Biochemist: The target is bacterial large ribosomal subunit protein bL21: MYAIIEESGGQRIVEQGEDILVDLLEQGQAQKGAKLTFDKVLVVGETGGSAKIGAPYVGGASVTAEVVEPVVMGDKVFIHKFRSKKGYNRKTGHRQRFTHVKITGIHG

The starting nanobody, numbered sequentially, is: EVQLVESGGGLVQPGGSLRLSCAASGFTFSLAAMSWVRQAPGKGLEWVATIVILLNLITYVDSVKGRFTISRDNAKKSLYLQMNSLRAEDTAVYYCARVSFRIKPDGLDGHIIHRGQGTLVTVSS

Predicted complex (target, then binder):
């Protein structure tokens, strides 16, 4: 089971147990173990199977997560451009603060 | 505890080949998006290749396309980089990285969650 959620200015494909970096929660003051719910769920589906597709969101669906580390520094090192390959061939280490969360469940 | 341990680096002449390995533990490897990144002496990190199972996506920086092949073995929790036709500009410390990615209107962004200590590749006559 996977979900596609809208979060942090983009879309994320997630499964239970996956770690993601999200925009800094509570300006870095979120506590380790704090729980989050993502309710902007675009898709809920099974890998290689059927999917519920929202319009834009799947009603009643949610993704739950837990804070692993409230503040981490993340290097931006993965860029894949859909239009121009100029930015695709360039990569620099931009350090930005994030909250590290682990997906605990997909409900919907 | 997450661990990523790179190996397989060394000294090689231009035109040579190396195969890098990365042993992973402490996370669900089969779910993870994985990348190779490198850092040349005195330079910043440069992204090299990414494999994302959920998207059935393998992608490379243009400078290594046709020469490098990323692969993974989920049963062995291992990531690989086969490097052929090596050039002097490939000299760098190569890091295995677990990444968090986002889908944006203009492409995919990634950020490193964890990386290893690196393995040095030197391409020199």
């Amino acid at each position: 089971m996977y979900a596609i959620i809208e979060e942090s200015g983009g879309q994320r494909i997630v499964e239970q147990g996956e770690d993601i970096l999200v925009d800094l929660l509570e300006q870095g003051q979120a506590q380790k173990g704090a729980k989050l719910t993502f309710d902007k769920v675009l898709v809920v589906g099974e890998t290689g199977g059927s999917a519920k597709i929202g319009a834009p969101y799947v009603g009643g669906a949610s993704v739950t997560a837990e804070v692993v580390e409230p503040v981490v520094m993340g290097d931006k090192v993965f860029i894949h451009k859909f239009r121009s390959k100029k930015g695709y061939n360039r990569k620099t280490g931009h350090r930005q603060r994030f909250t590290h969360v682990k997906i605990t469940g997909i409900h919907g | 505890e997450v661990q990523l341990v790179e190996s397989g680096g060394g000294l090689v002449q231009p035109g040579g080949s190396l195969r890098l390995s990365c042993a992973a533990s402490g996370f669900t490897f089969s779910l993870a998006a994985m990348s190779w990144v490198r850092q040349a002496p005195g330079k910043g990190l440069e992204w090299v290749a990414t494999i994302v199972i959920l998207l059935n996506l393998i992608t490379y920086v243009d400078s290594v396309k046709g020469r490098f092949t990323i692969s993974r073995d989920n049963a062995k929790k291992s990531l690989y980089l086969q490097m052929n036709s090596l050039r002097a500009e490939d000299t760098a410390v190569y890091y295995c990285a677990r990444v968090s990615f986002r889908i944006k209107p203009d492409g995919l962004d990634g950020h490193i969650i964890h990386r290893g200590q690196g393995t040095l590749v030197t391409v020199s006559s």

Structural biologist: All the structures and binding effects we discuss are computed predictions, not laboratory measurements.

Biochemist: Is the first step, L108Y, predicted to leave binding intact?

Structural biologist: Yes, and to improve it, making this the running best. In the binder's CDR3, Leu108 touches only target His80. Tyr108 keeps that contact, reaches target Ile79 and Phe82, and adds a backbone hydrogen bond with Ile79. The broader ring probably covers this largely nonpolar patch better.

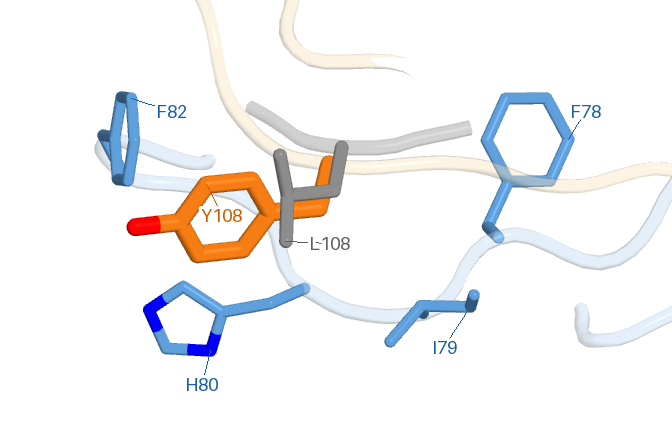
L108Y beside target Ile79, His80 and Phe82, with the old side chain gray, the new one orange and target residues blue. Dashes in these pictures mark polar contacts in a single prediction; the text goes by what most predictions agree on, which may be fewer bonds.

Biochemist: Is predicted binding enhanced by S100T/I103L?

Structural biologist: No, it is greatly diminished. In CDR3, Ser100 hydrogen-bonds to target Arg12 and the Leu21 backbone, while binder Ile103 rests against target Ile13. The variant cannot be placed reliably, so there are no new contacts to explain the loss.

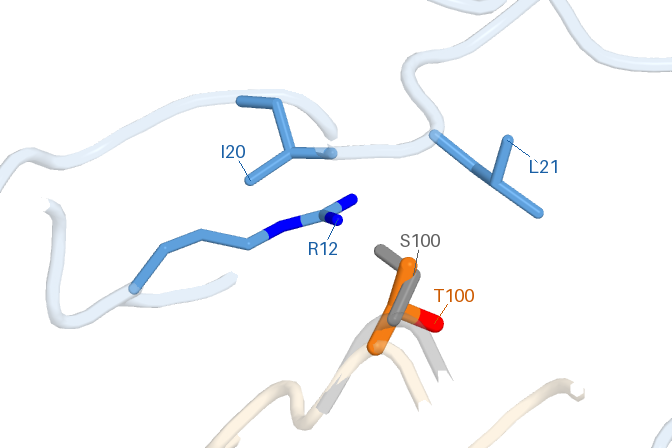
S100T with target Arg12, Ile20 and Leu21.

Biochemist: Does L54Y/D106A show higher predicted affinity than the running best?

Structural biologist: No, lower. In CDR2, Tyr54 keeps leucine's contact with target Ile13 but loses Glu15. In CDR3, Ala106 gives up aspartate's salt bridge to target Lys81 and its backbone bond with Phe82. Either substitution could be responsible.

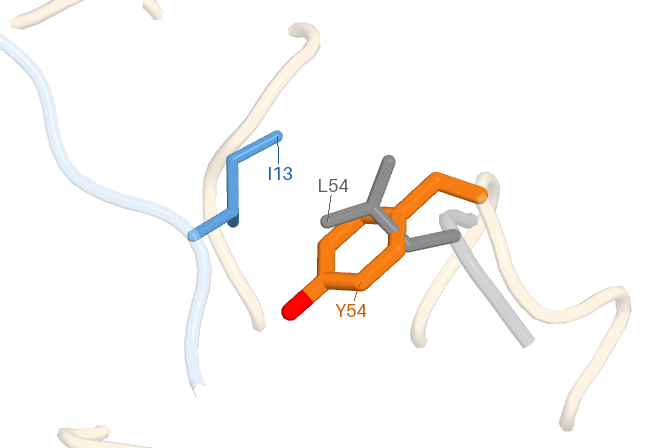
L54Y near target Ile13, with the old binder overlaid on the new pose.

Biochemist: Does H111N/I113D leave modelled binding intact?

Structural biologist: Yes, essentially untouched, and the running best stands. Binder His111 lies against target Lys76 and Phe98; asparagine keeps Phe98 and hydrogen-bonds to the Leu21 backbone. Binder residue 113 touches target Leu21 either way. Binder Arg98 loses its salt bridge to target Asp19, so gains and losses may cancel.

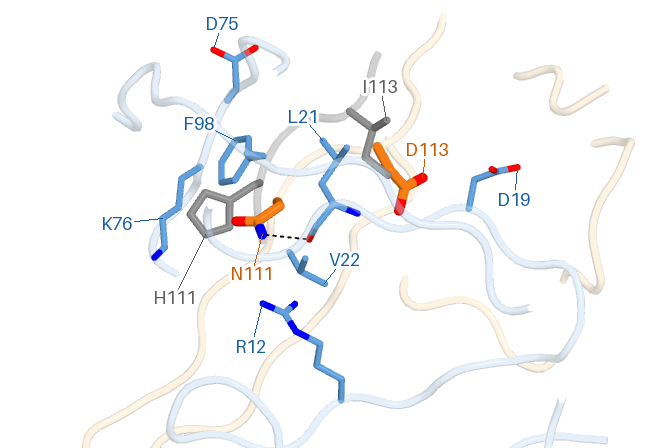
H111N/I113D among target Asp19, Leu21, Lys76 and Phe98.

Biochemist: Is binding expected to strengthen with I103L/I113H?

Structural biologist: No, to weaken. Binder Leu103 retains the backbone bond with target Gln11 but loses Ile13. Binder residue 113 leaves target Leu21 to hydrogen-bond with the Asp19 and Ile20 backbones. The whole pose shifts, making the cause hard to locate.

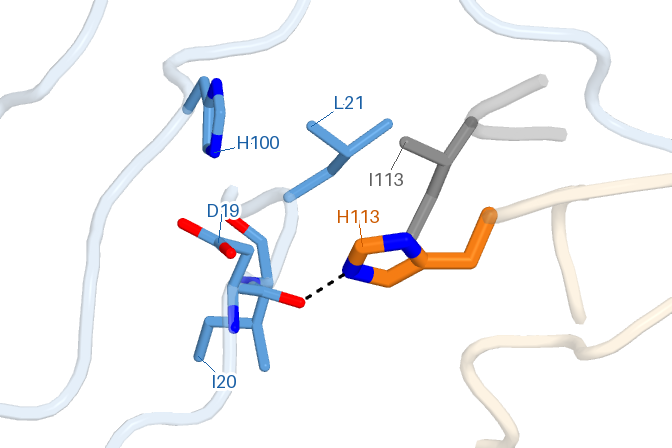
I113H beside target Asp19, Ile20 and Leu21.

Biochemist: Does S100N raise computed affinity over the running best?

Structural biologist: No, it lowers it. Asparagine preserves serine's hydrogen bonds to target Arg12 and Leu21, but leans against Arg12 instead of Ile20 and Leu21. Binder Trp47 and Thr50 also lose target Ile79, so poorer nonpolar packing may be the cost.

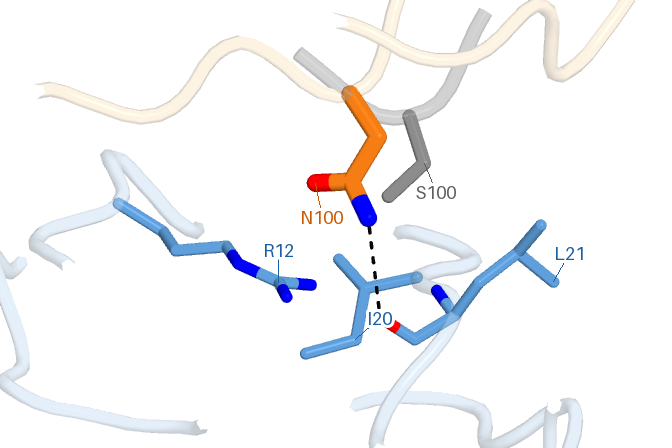
S100N with target Arg12, Ile20 and Leu21.

Biochemist: Does predicted binding survive S100I/K104F?

Structural biologist: No, it is severely impaired, and no dependable bound arrangement emerges. Replacing binder Lys104 removes a positive charge near target Lys76, which sounds helpful, but binder Ile100 lacks serine's hydrogen-bonding hydroxyl. That loss may matter, though the pair doesn't isolate it.

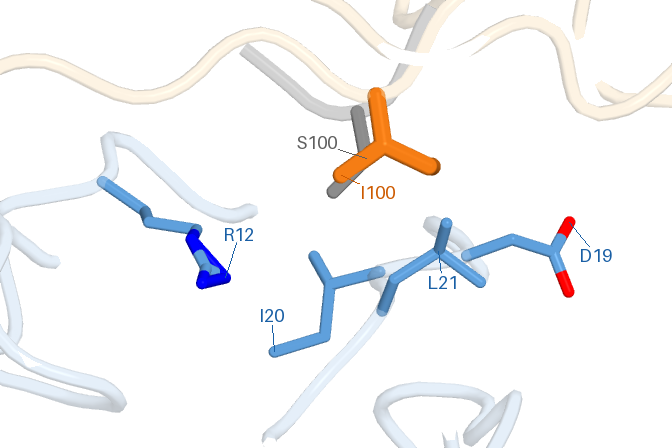
S100I near target Arg12, Ile20 and Leu21.

Biochemist: Is modelled binding enhanced by M34L/S100N?

Structural biologist: Yes, and both substitutions carry forward. Binder Asn100 touches target Ile20 here, without serine's hydrogen bonds. Since S100N alone does worse, the credit goes to M34L in CDR1, although neither methionine nor leucine there makes a lasting target contact. The effect may be indirect: binder Leu31 and Leu54 now both reach target Tyr2.

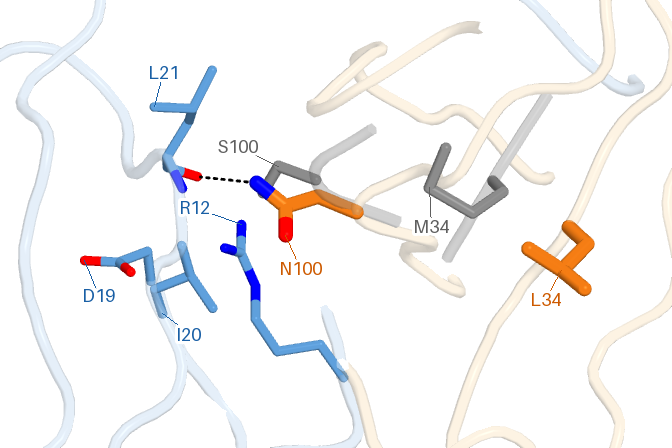
M34L/S100N, shown with target Arg12, Asp19, Ile20 and Leu21.

Biochemist: Does I112K show greater predicted affinity than the running best?

Structural biologist: No, less. In CDR3, Ile112 sits against target Asp75 and Val77. Lysine keeps the backbone bond with Asp75 and adds a salt bridge to it, but loses the packing. A charge pair apparently cannot replace that nonpolar fit.

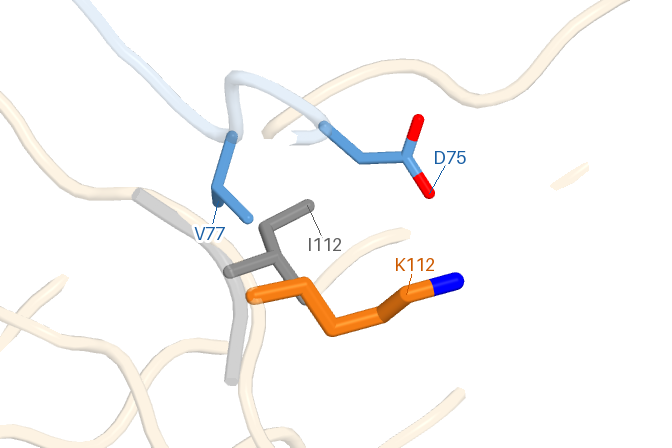
I112K beside target Asp75 and Val77.

Biochemist: Does I103E/H111V leave computed binding intact?

Structural biologist: Yes, it improves it and becomes the running best. Binder residue 103 keeps its backbone bond with target Gln11. Binder His111 by now touches only target Leu21, whereas valine reaches Leu21, Gly74 and Phe98, and binder Ile113 regains Leu21. A compact hydrophobic residue seems to suit this spot, though Glu103 may contribute.

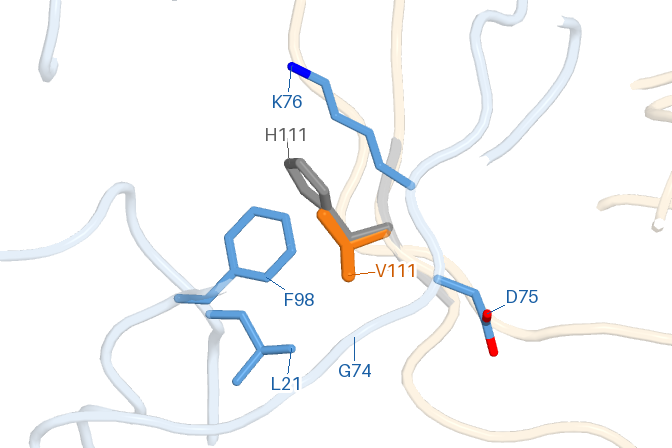
H111V among target Leu21, Gly74 and Phe98.

Biochemist: Is predicted binding enhanced by L54F/R102K?

Structural biologist: No, diminished. Binder Phe54 meets target Tyr2 and Ile13 as leucine does, but its neighbor Leu55 loses Ile13. In CDR3, Lys102 trades arginine's salt bridge with target Asp23 for one with Glu7, staying near positive Arg12. Either the bulkier ring or the exchanged bridge might be unfavorable.

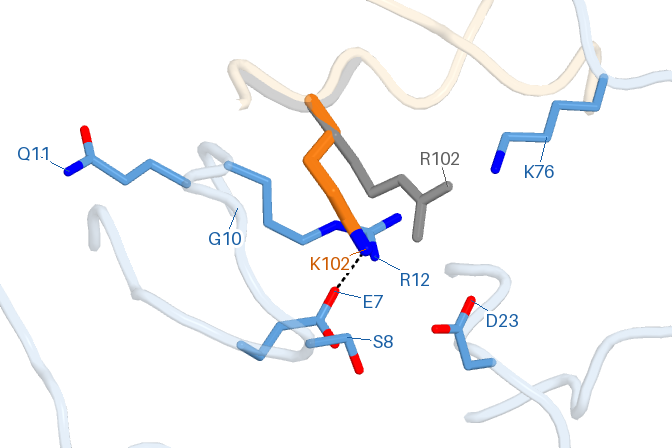
R102K with target Glu7, Gly10, Arg12 and Asp23.

Biochemist: Does T28K/V111F beat the running best in modelled affinity?

Structural biologist: No, it falls far below. In CDR1, Lys28 touches target Glu15 but lacks threonine's hydrogen bond to it. Binder Phe111 keeps target Phe98 but exchanges Leu21 and Gly74 for Lys76. The ring may be too large for valine's niche, although both substitutions could hurt.

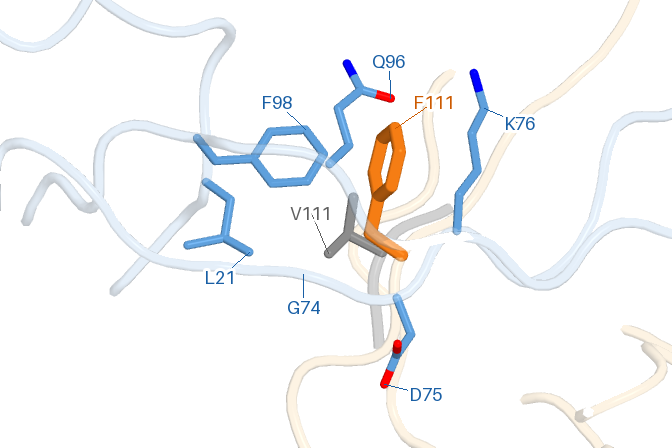
V111F among target Leu21, Gly74, Lys76 and Phe98.

Biochemist: Is D106Q expected to leave binding intact?

Structural biologist: Yes, essentially unchanged, so the running best keeps Asp106. Glutamine loses the salt bridge to target Lys81 but preserves the backbone bond with Phe82. The bridge therefore looks dispensable, and the backbone bond, missing in the earlier alanine variant, may matter more.

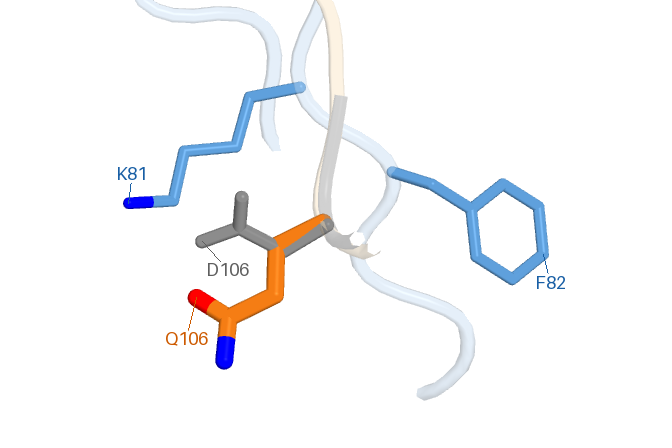
D106Q beside target Lys81 and Phe82.

Biochemist: Does N100D enhance computed binding?

Structural biologist: No, it weakens it. Aspartate keeps the hydrogen bond to the target's Leu21 backbone and gains a salt bridge with Arg12, but loses asparagine's contact with Ile20. Again, a new charge pair seems a poor exchange for packing.

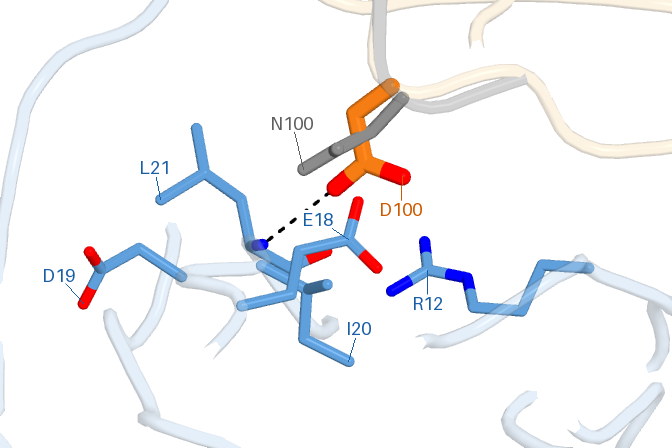
N100D near target Arg12, Ile20 and Leu21.

Biochemist: Does N100M/G110P improve predicted affinity over the running best?

Structural biologist: No, it drops sharply, and the binder's placement is too uncertain to interpret. Methionine lacks asparagine's polar amide. Binder Gly110 pairs its backbone with target Val77, and proline, rigid and without a backbone NH, could disrupt that pairing.

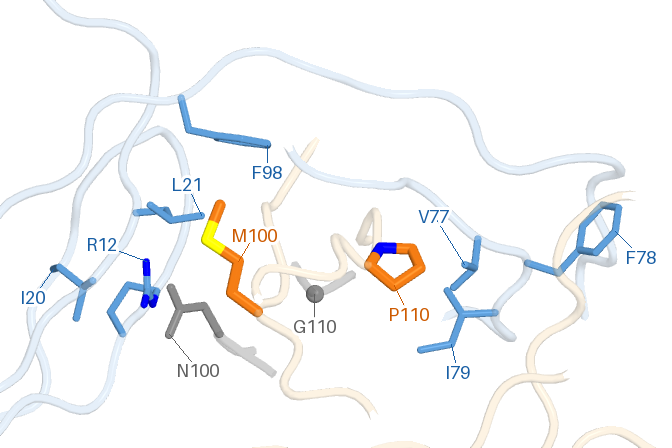
N100M/G110P with target Arg12, Ile20, Leu21 and Val77.

Biochemist: Does Y108L/V111H leave modelled binding intact?

Structural biologist: No, restoring these two starting residues impairs it greatly. Binder Leu108 keeps the backbone bonds but no longer lies against target Ile79 or Phe82. Binder His111 contacts target Lys76 and Phe98, leaving Leu21 and Gly74. Backbone pairing evidently needs side-chain packing alongside it.

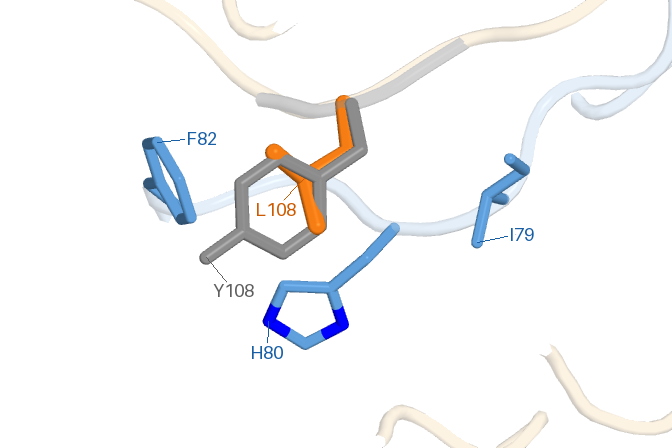
Y108L beside target Ile79, His80 and Phe82.

Biochemist: Which design ranks highest overall?

Structural biologist: M34L/S100N/I103E/L108Y/H111V, which is predicted to bind far better than the start, with moderate confidence in its interface. Its sequence is: EVQLVESGGGLVQPGGSLRLSCAASGFTFSLAALSWVRQAPGKGLEWVATIVILLNLITYVDSVKGRFTISRDNAKKSLYLQMNSLRAEDTAVYYCARVNFREKPDGYDGVIIHRGQGTLVTVSS

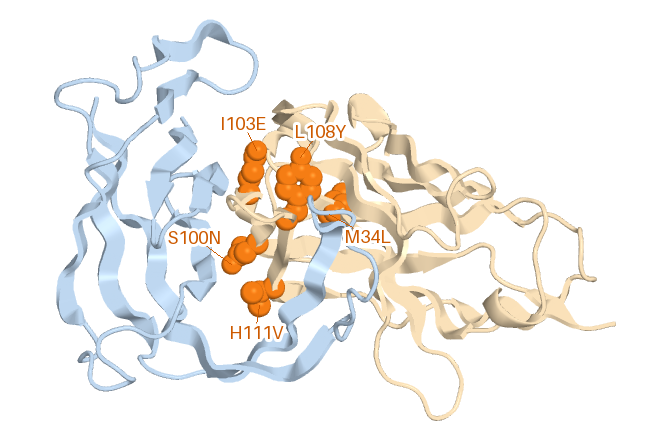
The final complex, with the target pale blue, the binder pale orange and side chains that differ from the start as orange spheres.

Biochemist: What does this target want from a binder?

Structural biologist: The predictions favor a CDR3 whose backbone, at positions 106, 108, 110 and 112, pairs with the target from Asp75 to Phe82. Along that stretch, they favor tyrosine at binder 108 over target Ile79, His80 and Phe82, and nonpolar isoleucine at binder 112 against target Val77. Paired substitutions also point to glycine at binder 110 and compact valine at 111, against target Leu21 and Phe98.

Binder position 100 appears to suit a small, neutral, polar residue touching target Ile20: serine, or asparagine when accompanied by binder Leu34, which helps without direct contact.

The predictions discourage trading packing for salt bridges at binder 100 or 112. Less certainly, since these come only in pairs, they also disfavor beta-branched or hydrophobic residues at 100, aromatic rings at 54 or 111, and proline at 110.